# Designing a minibinder for a DUF3888 protein

A surface that mixes acidic side chains with greasy ones sets a binder a double task: it must cover the nonpolar patches without stranding a carboxylate away from both water and a partner. This site on a DUF3888 domain-containing protein from Bacillaceae poses that problem.

The target sequence is MKKLLVLLMGFMIFSNGHYTYAKTKTKAERVDGYFTTEDILFSIFEPKLNKIVHDQYGKEMIVNPMKVEDVAIMQKQTGKDSYNGWYEVKLSILVGEPDGDTFTDTVILEVDAPNIGGTAPRLKSEKVNGLEIKLVKYFKGS

The starting minibinder is GITVTGKATDDPARGVVLIEAVAIDSQGRRARLPSPLKKDPDNPPKTEREADRQVRRHMRAVERYLAAQ

Co-folded model of the target and the binder:
């Protein structure tokens, strides 16, 4: 990598914190940057993760999901030839206090949706209702 | 409003990108989320664009915290 490219990346990142709240009258724009499917998942998990972390620490914390460490499919028989399926997702998250130390915590979530397991009827609307995210286990780091 | 700044540093000797995000609102409340690289220095971002993604995420985490206050 050229040193100039690294400096330009650093400069763009440094100046990226400015924004203005105004009436929305502009067309939708594609945001420049690198995004992954992990970012989509973190956005979905975010409200629940904030609640989970608040419950663990007894107060609001800075919460930054860092990495999906593992994903497993879980299965439970519900009848002779009938099964329920859901995901277990293991995350590493950064948790911090303002001007304090940070912790790398591990969170295991149960993630369930109506069409997990491959045999559920398709929803008639394109909306996905019944997405459930539950805490399975919380490991506080150091 | 809320002003959020982020910082990434290139260390040519180590190849480490340090990521730090600081937010200050109009009331002077501040929040800081230091780089995870201090906790796991052997696992840095492998590309410049991954480093940029991580800085953006740090900045938004801090911004979200202040907005919830």
């Amino acid at each position: 990598m050229k040193k100039l490219l690294v400096l330009l990346m650093g400069f763009m990142i440094f100046s990226n914190g400015h924004y203005t709240y105004a009436k929305t009258k502009t067309k939708a724009e594609r945001v420049d940057g690198y995004f992954t499917t992990e970012d989509i998942l973190f956005s979905i998990f975010e409200p629940k993760l904030n609640k989970i972390v608040h419950d663990q620490y007894g107060k609001e914390m800075i919460v930054n999901p860092m990495k999906v460490e593992d994903v497993a499919i879980m299965q439970k028989q519900t009848g002779k030839d009938s099964y329920n399926g859901w995901y277990e997702v293991k995350l590493s998250i950064l948790v911090g206090e303002p001007d304090g130390d940070t912790f790398t915590d591990t969170v295991i979530l149960e993630v369930d949706a109506p069409n997990i397991g491959g045999t559920a009827p398709r929803l008639k609307s394109e909306k996905v209702n019944g997405l459930e995210i539950k805490l399975v286990k919380y490991f506080k780091g150091s | 409003g809320i002003t959020v700044t982020g910082k990434a540093t290139d260390d040519p000797a180590r190849g480490v990108v340090l990521i730090e995000a600081v937010a200050i609102d109009s009331q002077g409340r501040r929040a800081r989320l230091p780089s995870p690289l201090k906790k796991d220095p052997d696992n840095p971002p492998k590309t410049e664009r991954e480093a940029d993604r991580q800085v953006r995420r740090h900045m938004r985490a801090v911004e979200r915290y202040l907005a919830a206050q």

Every structure here is predicted, and every effect comes from comparing computed interfaces, not from measurement.

At the start, arginines on the binder's helix pair with the target's Glu38, Asp39 and Glu46, while its third strand rests against the target's Leu94 and Thr102. Each mutant is made from the best binder so far, called the parent, and compared with it.

1. What happens on mutating Ala68 to Arg, near the end of the binder's helix, where alanine makes no lasting contact with the target? The mutation is expected to enhance affinity greatly, and this mutant becomes the parent. Arg68 forms a salt bridge with the target's Glu60 and hydrogen bonds to Asn50 and the Met61 backbone, and the pose shifts. The likely benefit is a polar side chain engaging groups that a methyl cannot.

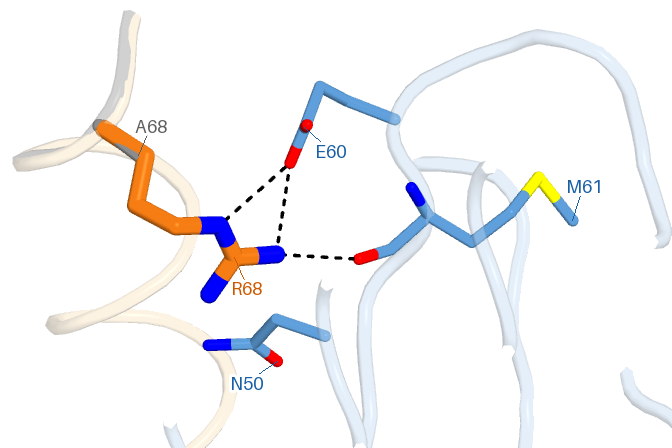
Ala68 to Arg, with the old binder overlaid on the new pose, the old side chain gray, the new one orange, and target Asn50, Glu60 and Met61 blue. Here and below, any dashes link polar atoms that lie close in one sampled model; only those that persist from model to model count as bonds in the text.

2. How does the binder fare with Arg30 to His and Arg53 to Tyr? Arg30, on the third strand, pairs with target Asp99, while Arg53, on the helix, pairs with target Glu38 and Asp39 and lies against Tyr34 and Thr36. A large reduction in affinity is expected. Hydrogen bonds to the target's Asp99 and Asp39 stand in for the salt bridges, suggesting that charge matters, though neither mutation can be blamed alone.

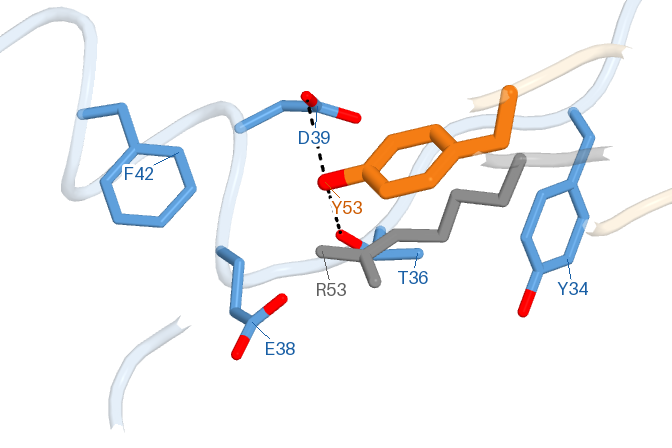
Arg53 to Tyr beside target Tyr34, Thr36, Glu38 and Asp39.

3. What about Glu50 to Arg, at a helix position that only grazes target Tyr34? This is expected to reduce affinity sharply. The arginine finds no stable partner, and as the binder moves, its Arg60 loses a salt bridge to target Glu46. Extra positive charge is apparently not useful just anywhere.

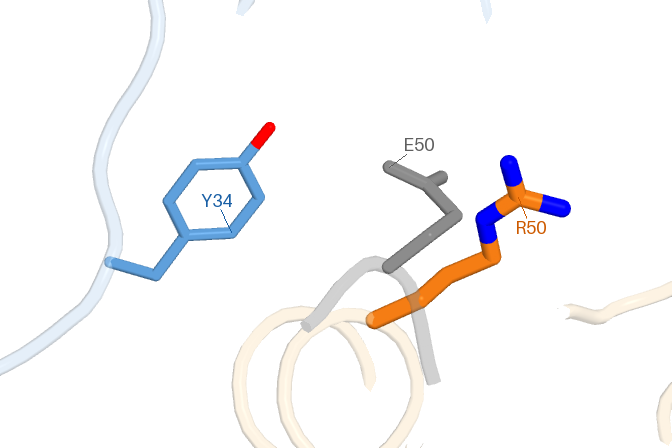
Glu50 to Arg near target Tyr34.

4. What follows from Glu63 to Tyr together with Tyr65 to Phe? On the helix, Glu63 touches target Phe14, and Tyr65 nestles among target Glu60, Met61, Ile62 and Pro98. The pair is expected to reduce affinity greatly. No reliable pose emerges, so contacts cannot explain the loss.

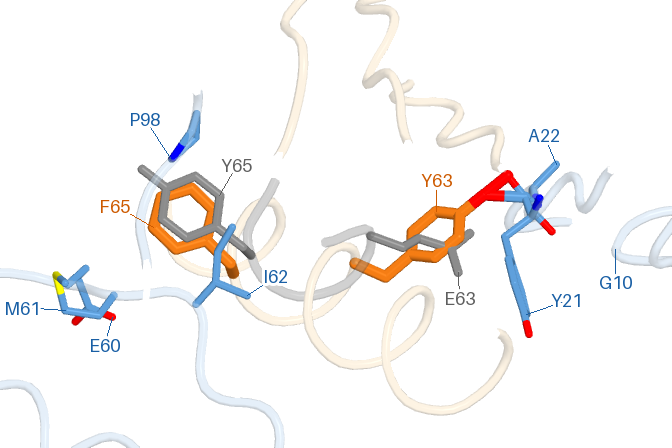
Glu63 to Tyr and Tyr65 to Phe, with target residues including Glu60, Met61, Ile62 and Pro98.

5. What if Leu33 to Val accompanies Arg53 to Pro? Leu33 reaches from the third strand to target Ile62 and Leu94, and Arg53 bridges target Glu38 and Asp39. Expected affinity falls steeply, and the binder cannot be placed with confidence. Proline removes a charge and may distort the helix, but the shorter valine could also contribute.

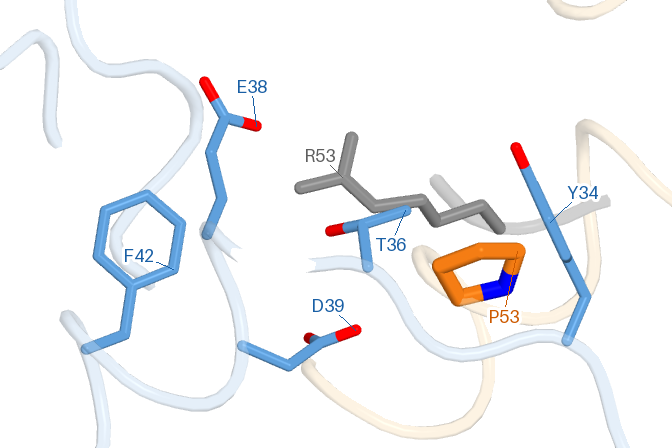
Arg53 to Pro with target Tyr34, Thr36, Glu38 and Asp39.

6. Ala8, on the first strand, brushes target Leu4 and Leu5, so what does Ala8 to Asp do? It is expected to reduce affinity considerably. The aspartate meets target Lys3, but the binder shifts, losing hydrogen bonds from its Arg57 to the target's Pro65 backbone and from its Arg68 to target Asn50. The new contact seems to come at the helix's expense.

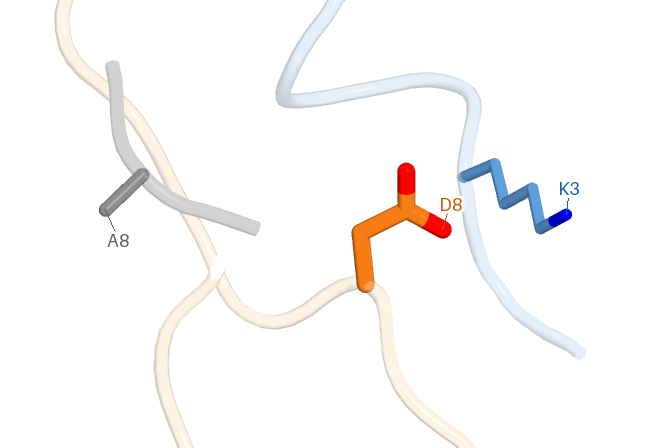
Ala8 to Asp beside target Lys3, with the old binder overlaid on the new pose.

7. How do Arg53 to Lys and Glu63 to Ile behave together? Arg53 holds the target's Thr36, Glu38 and Asp39 through polar bonds, and Glu63 leans on target Phe14. Affinity is expected to be much reduced. Lys53 touches only target Tyr34, and Ile63 has no persistent contact. Lysine may lack the reach and hydrogen-bonding breadth of arginine's guanidinium group, although the second mutation clouds that reading.

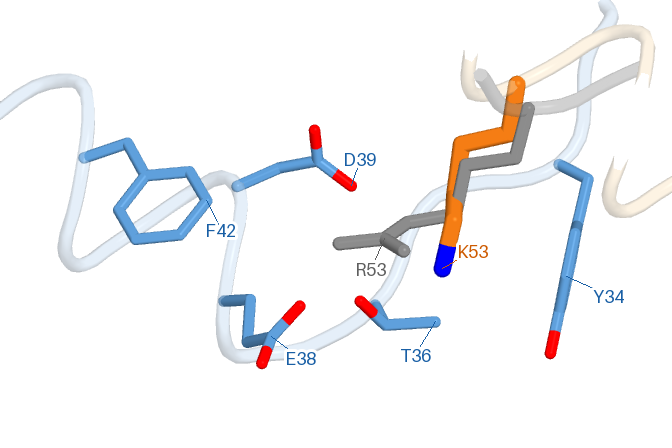
Arg53 to Lys with target Tyr34, Thr36, Glu38 and Asp39.

8. What is the effect of Asp52 to Ala with Arg56 to Phe, both on the helix? Asp52 skims target Leu7, while Arg56 lies against target Met9 and Phe35. Together they are expected to reduce affinity strongly. Phe56 still meets target Phe35, but binder Arg53 loses its hydrogen bond to target Thr36, so the cost may partly fall on a neighbor.

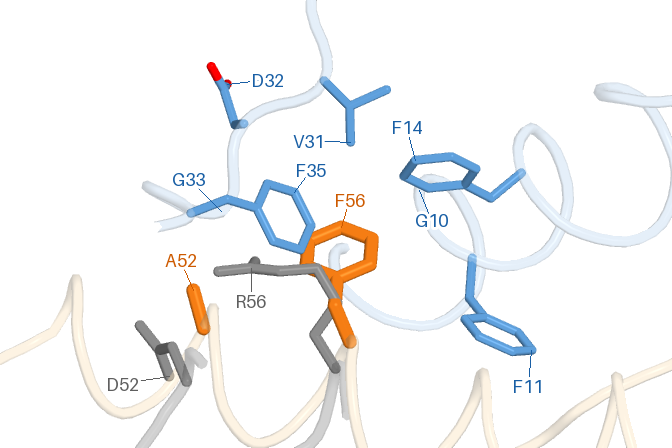
Arg56 to Phe and Asp52 to Ala, with target residues including Phe14, Val31 and Phe35.

9. And Arg56 to Tyr alone, replacing the side chain beside target Met9 and Phe35? Here too a large reduction in affinity is expected. The ring keeps the Phe35 contact, but the pose changes and binder Arg60 parts from target Glu46. Touching Phe35 is probably only part of the arginine's job.

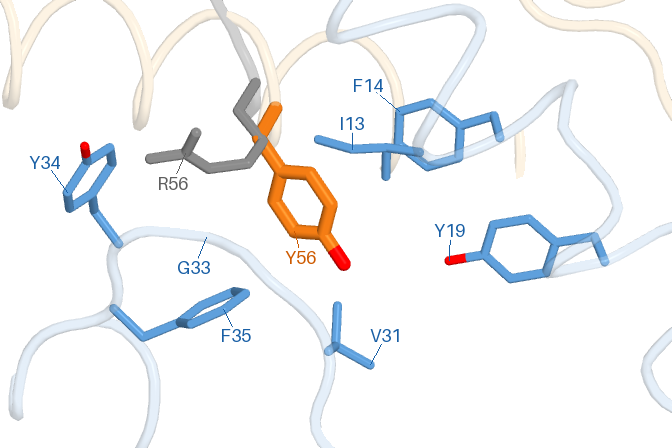
Arg56 to Tyr among target residues including Val31, Tyr34 and Phe35.

10. What comes of Pro45 to Ala and Met59 to Ala? Both sit in the helix, where Pro45 has no regular target partner and Met59 hardly reaches target Leu7. They are expected to enhance affinity, and both are carried forward in the new parent. Neither alanine makes a lasting contact, yet binder Ser35, Gln54 and Arg57 gain contacts with target Leu94, Met66 and Asn64, respectively. Alanine may favor a better-formed helix, though the two effects cannot be separated.

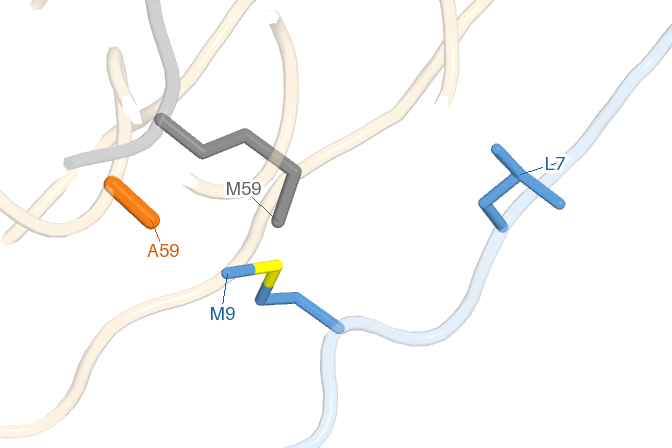
Met59 to Ala near target Leu7 and Met9.

11. What does Tyr65 to Arg do where the ring rests on target Glu60, Met61, Ile62 and Pro98? It is expected to reduce affinity. Arginine keeps the other partners but loses Pro98, which suggests that an aromatic face suits this spot better than a flexible, charged chain.

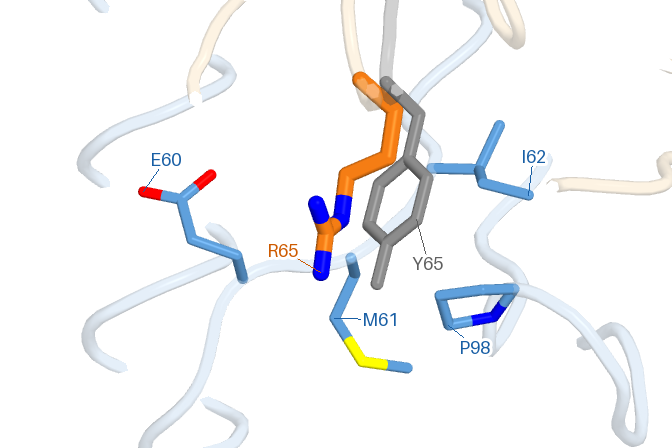
Tyr65 to Arg with target Glu60, Met61, Ile62 and Pro98.

12. Arg68 engages target Asn50, Glu60 and Met61, so how does Arg68 to Ser turn out? Expected affinity is about unchanged, and the parent keeps arginine. In a shifted pose, Ser68 and binder Gln69 both hydrogen bond to target Glu60. The earlier gain may therefore reflect a polar contact with Glu60 more than a need for positive charge.

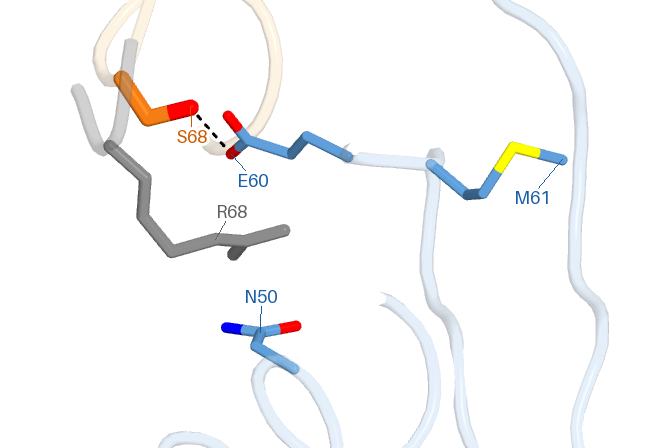
Arg68 to Ser with target Asn50, Glu60 and Met61.

13. How does Arg56 to Tyr fare in the current parent, where the arginine touches target Phe35 and hydrogen bonds to the Tyr34 backbone? The mutation is expected to reduce affinity. Tyrosine contacts target Leu7, Val31 and Phe35, but the backbone bond goes, and binder Arg53 lets go of target Tyr34 and Thr36. The added nonpolar contact apparently does not compensate.

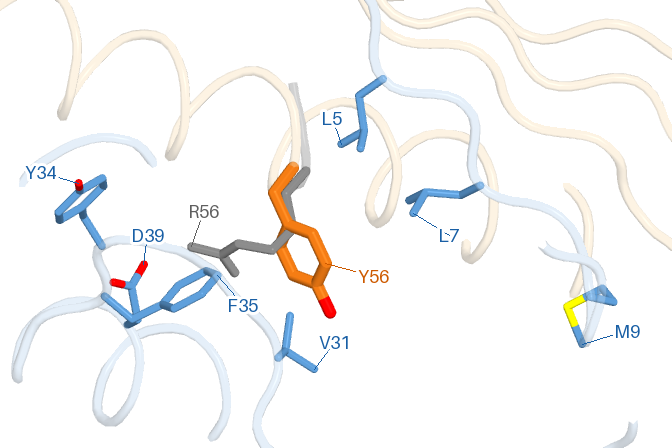
Arg56 to Tyr with target residues including Leu7, Val31, Tyr34 and Phe35.

14. What if Asp52 to Glu joins Arg56 to Tyr? Asp52 now has no consistent target contact, while Arg56 holds target Tyr34 and Phe35. Reduced affinity is again expected. Glu52 finds no partner, and Tyr56 lies against target Phe14 and Phe35 without the backbone bond, so the longer acid seems to repair nothing essential.

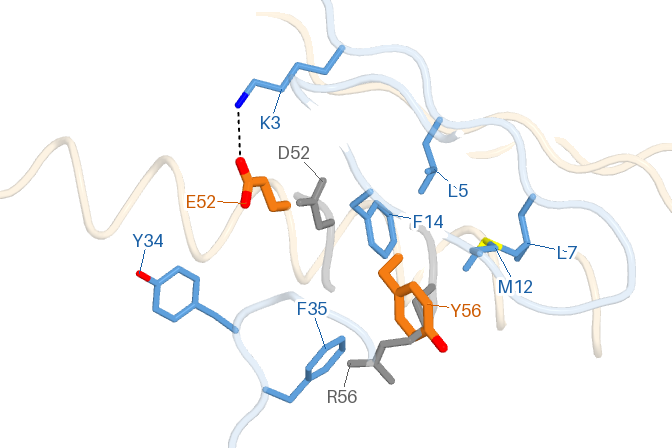
Arg56 to Tyr and Asp52 to Glu, with target residues including Phe14, Tyr34 and Phe35.

15. What does Arg64 to Gln mean for a helix position that forms a salt bridge with target Glu46? It is expected to leave affinity much the same, and the parent is retained. Glutamine only grazes Glu46, so this bridge looks dispensable, perhaps because binder Arg60 pairs with the same acid.

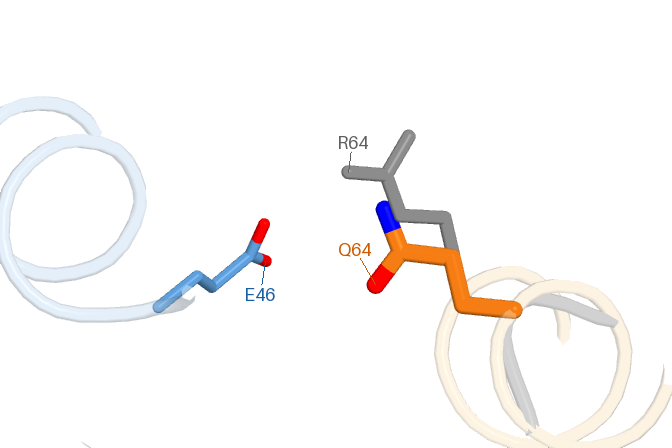
Arg64 to Gln beside target Glu46, with the old binder overlaid on the new pose.

16. Ala61 sits on the helix against target Asn64, so what happens with Ala61 to Met? A reduction in affinity is expected. Methionine additionally reaches target Glu46 and Val63, but the binder moves and its Arg68 no longer lies snugly against target Asn50. The larger side chain may keep the helix from seating well.

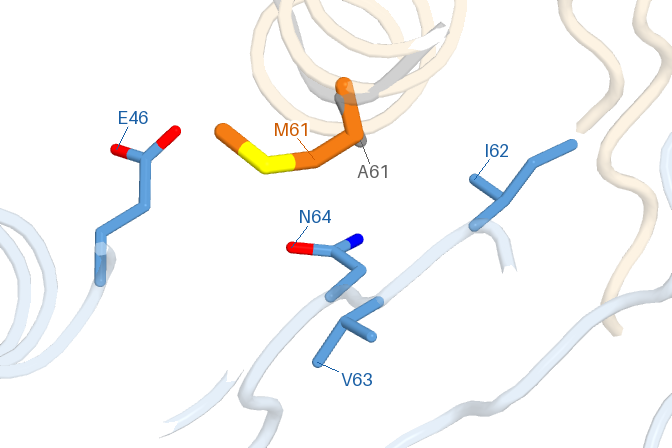
Ala61 to Met with target Glu46, Ile62, Val63 and Asn64.

17. What about Leu33 to Ala, where the strand meets target Ile62, Asn64 and Leu94? This is expected to reduce affinity. Alanine scarcely reaches target Ile62 and Thr102, and the lost hydrophobic packing probably outweighs a new hydrogen bond from the backbone of binder Pro34 to Thr102.

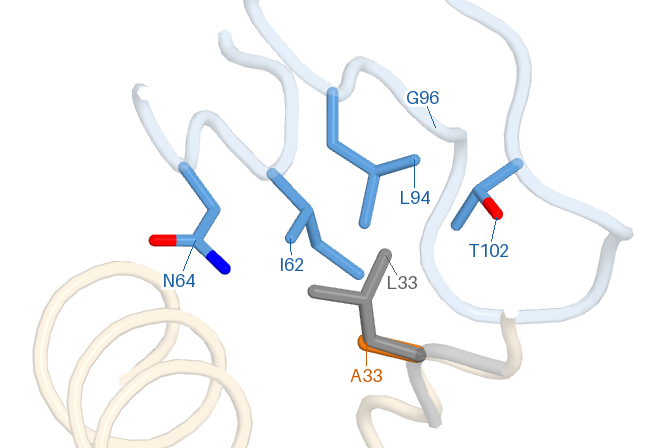
Leu33 to Ala with target Ile62, Asn64, Leu94 and Thr102.

18. How does Arg56 to Met play out, with a flexible, neutral chain replacing the one that holds the target's Tyr34 backbone and Phe35? Affinity is expected to be reduced. Methionine keeps only the Phe35 contact, and binder Arg53 loses target Thr36. As with the rings tried here, packing alone seems unable to replace arginine's charged, hydrogen-bonding tip.

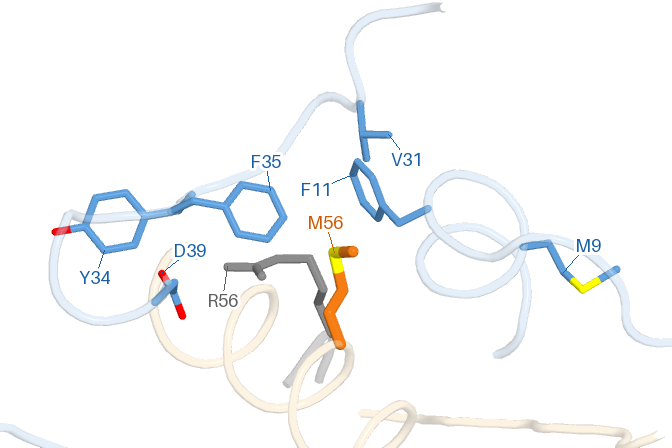
Arg56 to Met with target residues including Tyr34, Phe35 and Asp39.

The best design is mutant 10, which carries Pro45 to Ala, Met59 to Ala and Ala68 to Arg. Together these are expected to enhance affinity greatly over the start, and the interface is predicted with confidence.

Its sequence is GITVTGKATDDPARGVVLIEAVAIDSQGRRARLPSPLKKDPDNPAKTEREADRQVRRHARAVERYLARQ

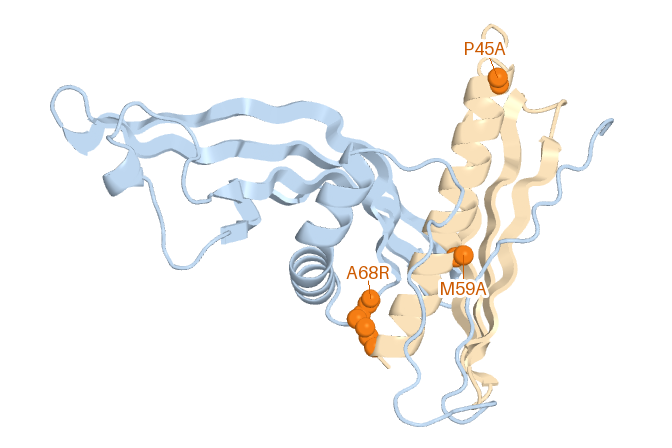
The final complex, with the target pale blue, the binder pale orange, and side chains that differ from the start as orange spheres.

For this target, the predictions favor a helix with well-placed arginines: Arg53 facing the target's Glu38 and Asp39, and Arg56 beside its Tyr34 and Phe35. Binder Arg30, Arg57 and Arg60 also form salt bridges, though none is tested alone. Binder position 68 does well with a polar side chain that reaches target Glu60, either arginine or serine, while position 64 tolerates glutamine.

The favored nonpolar contacts come from binder Leu33 against target Ile62 and Leu94, and from the binder's Tyr65 ring against target Pro98. A small residue suits binder position 61, and alanines at 45 and 59 help as a pair. The predictions argue against aromatic rings or methionine at 56, arginine at 50 and aspartate at 8, and against every tested combination that replaces Arg53.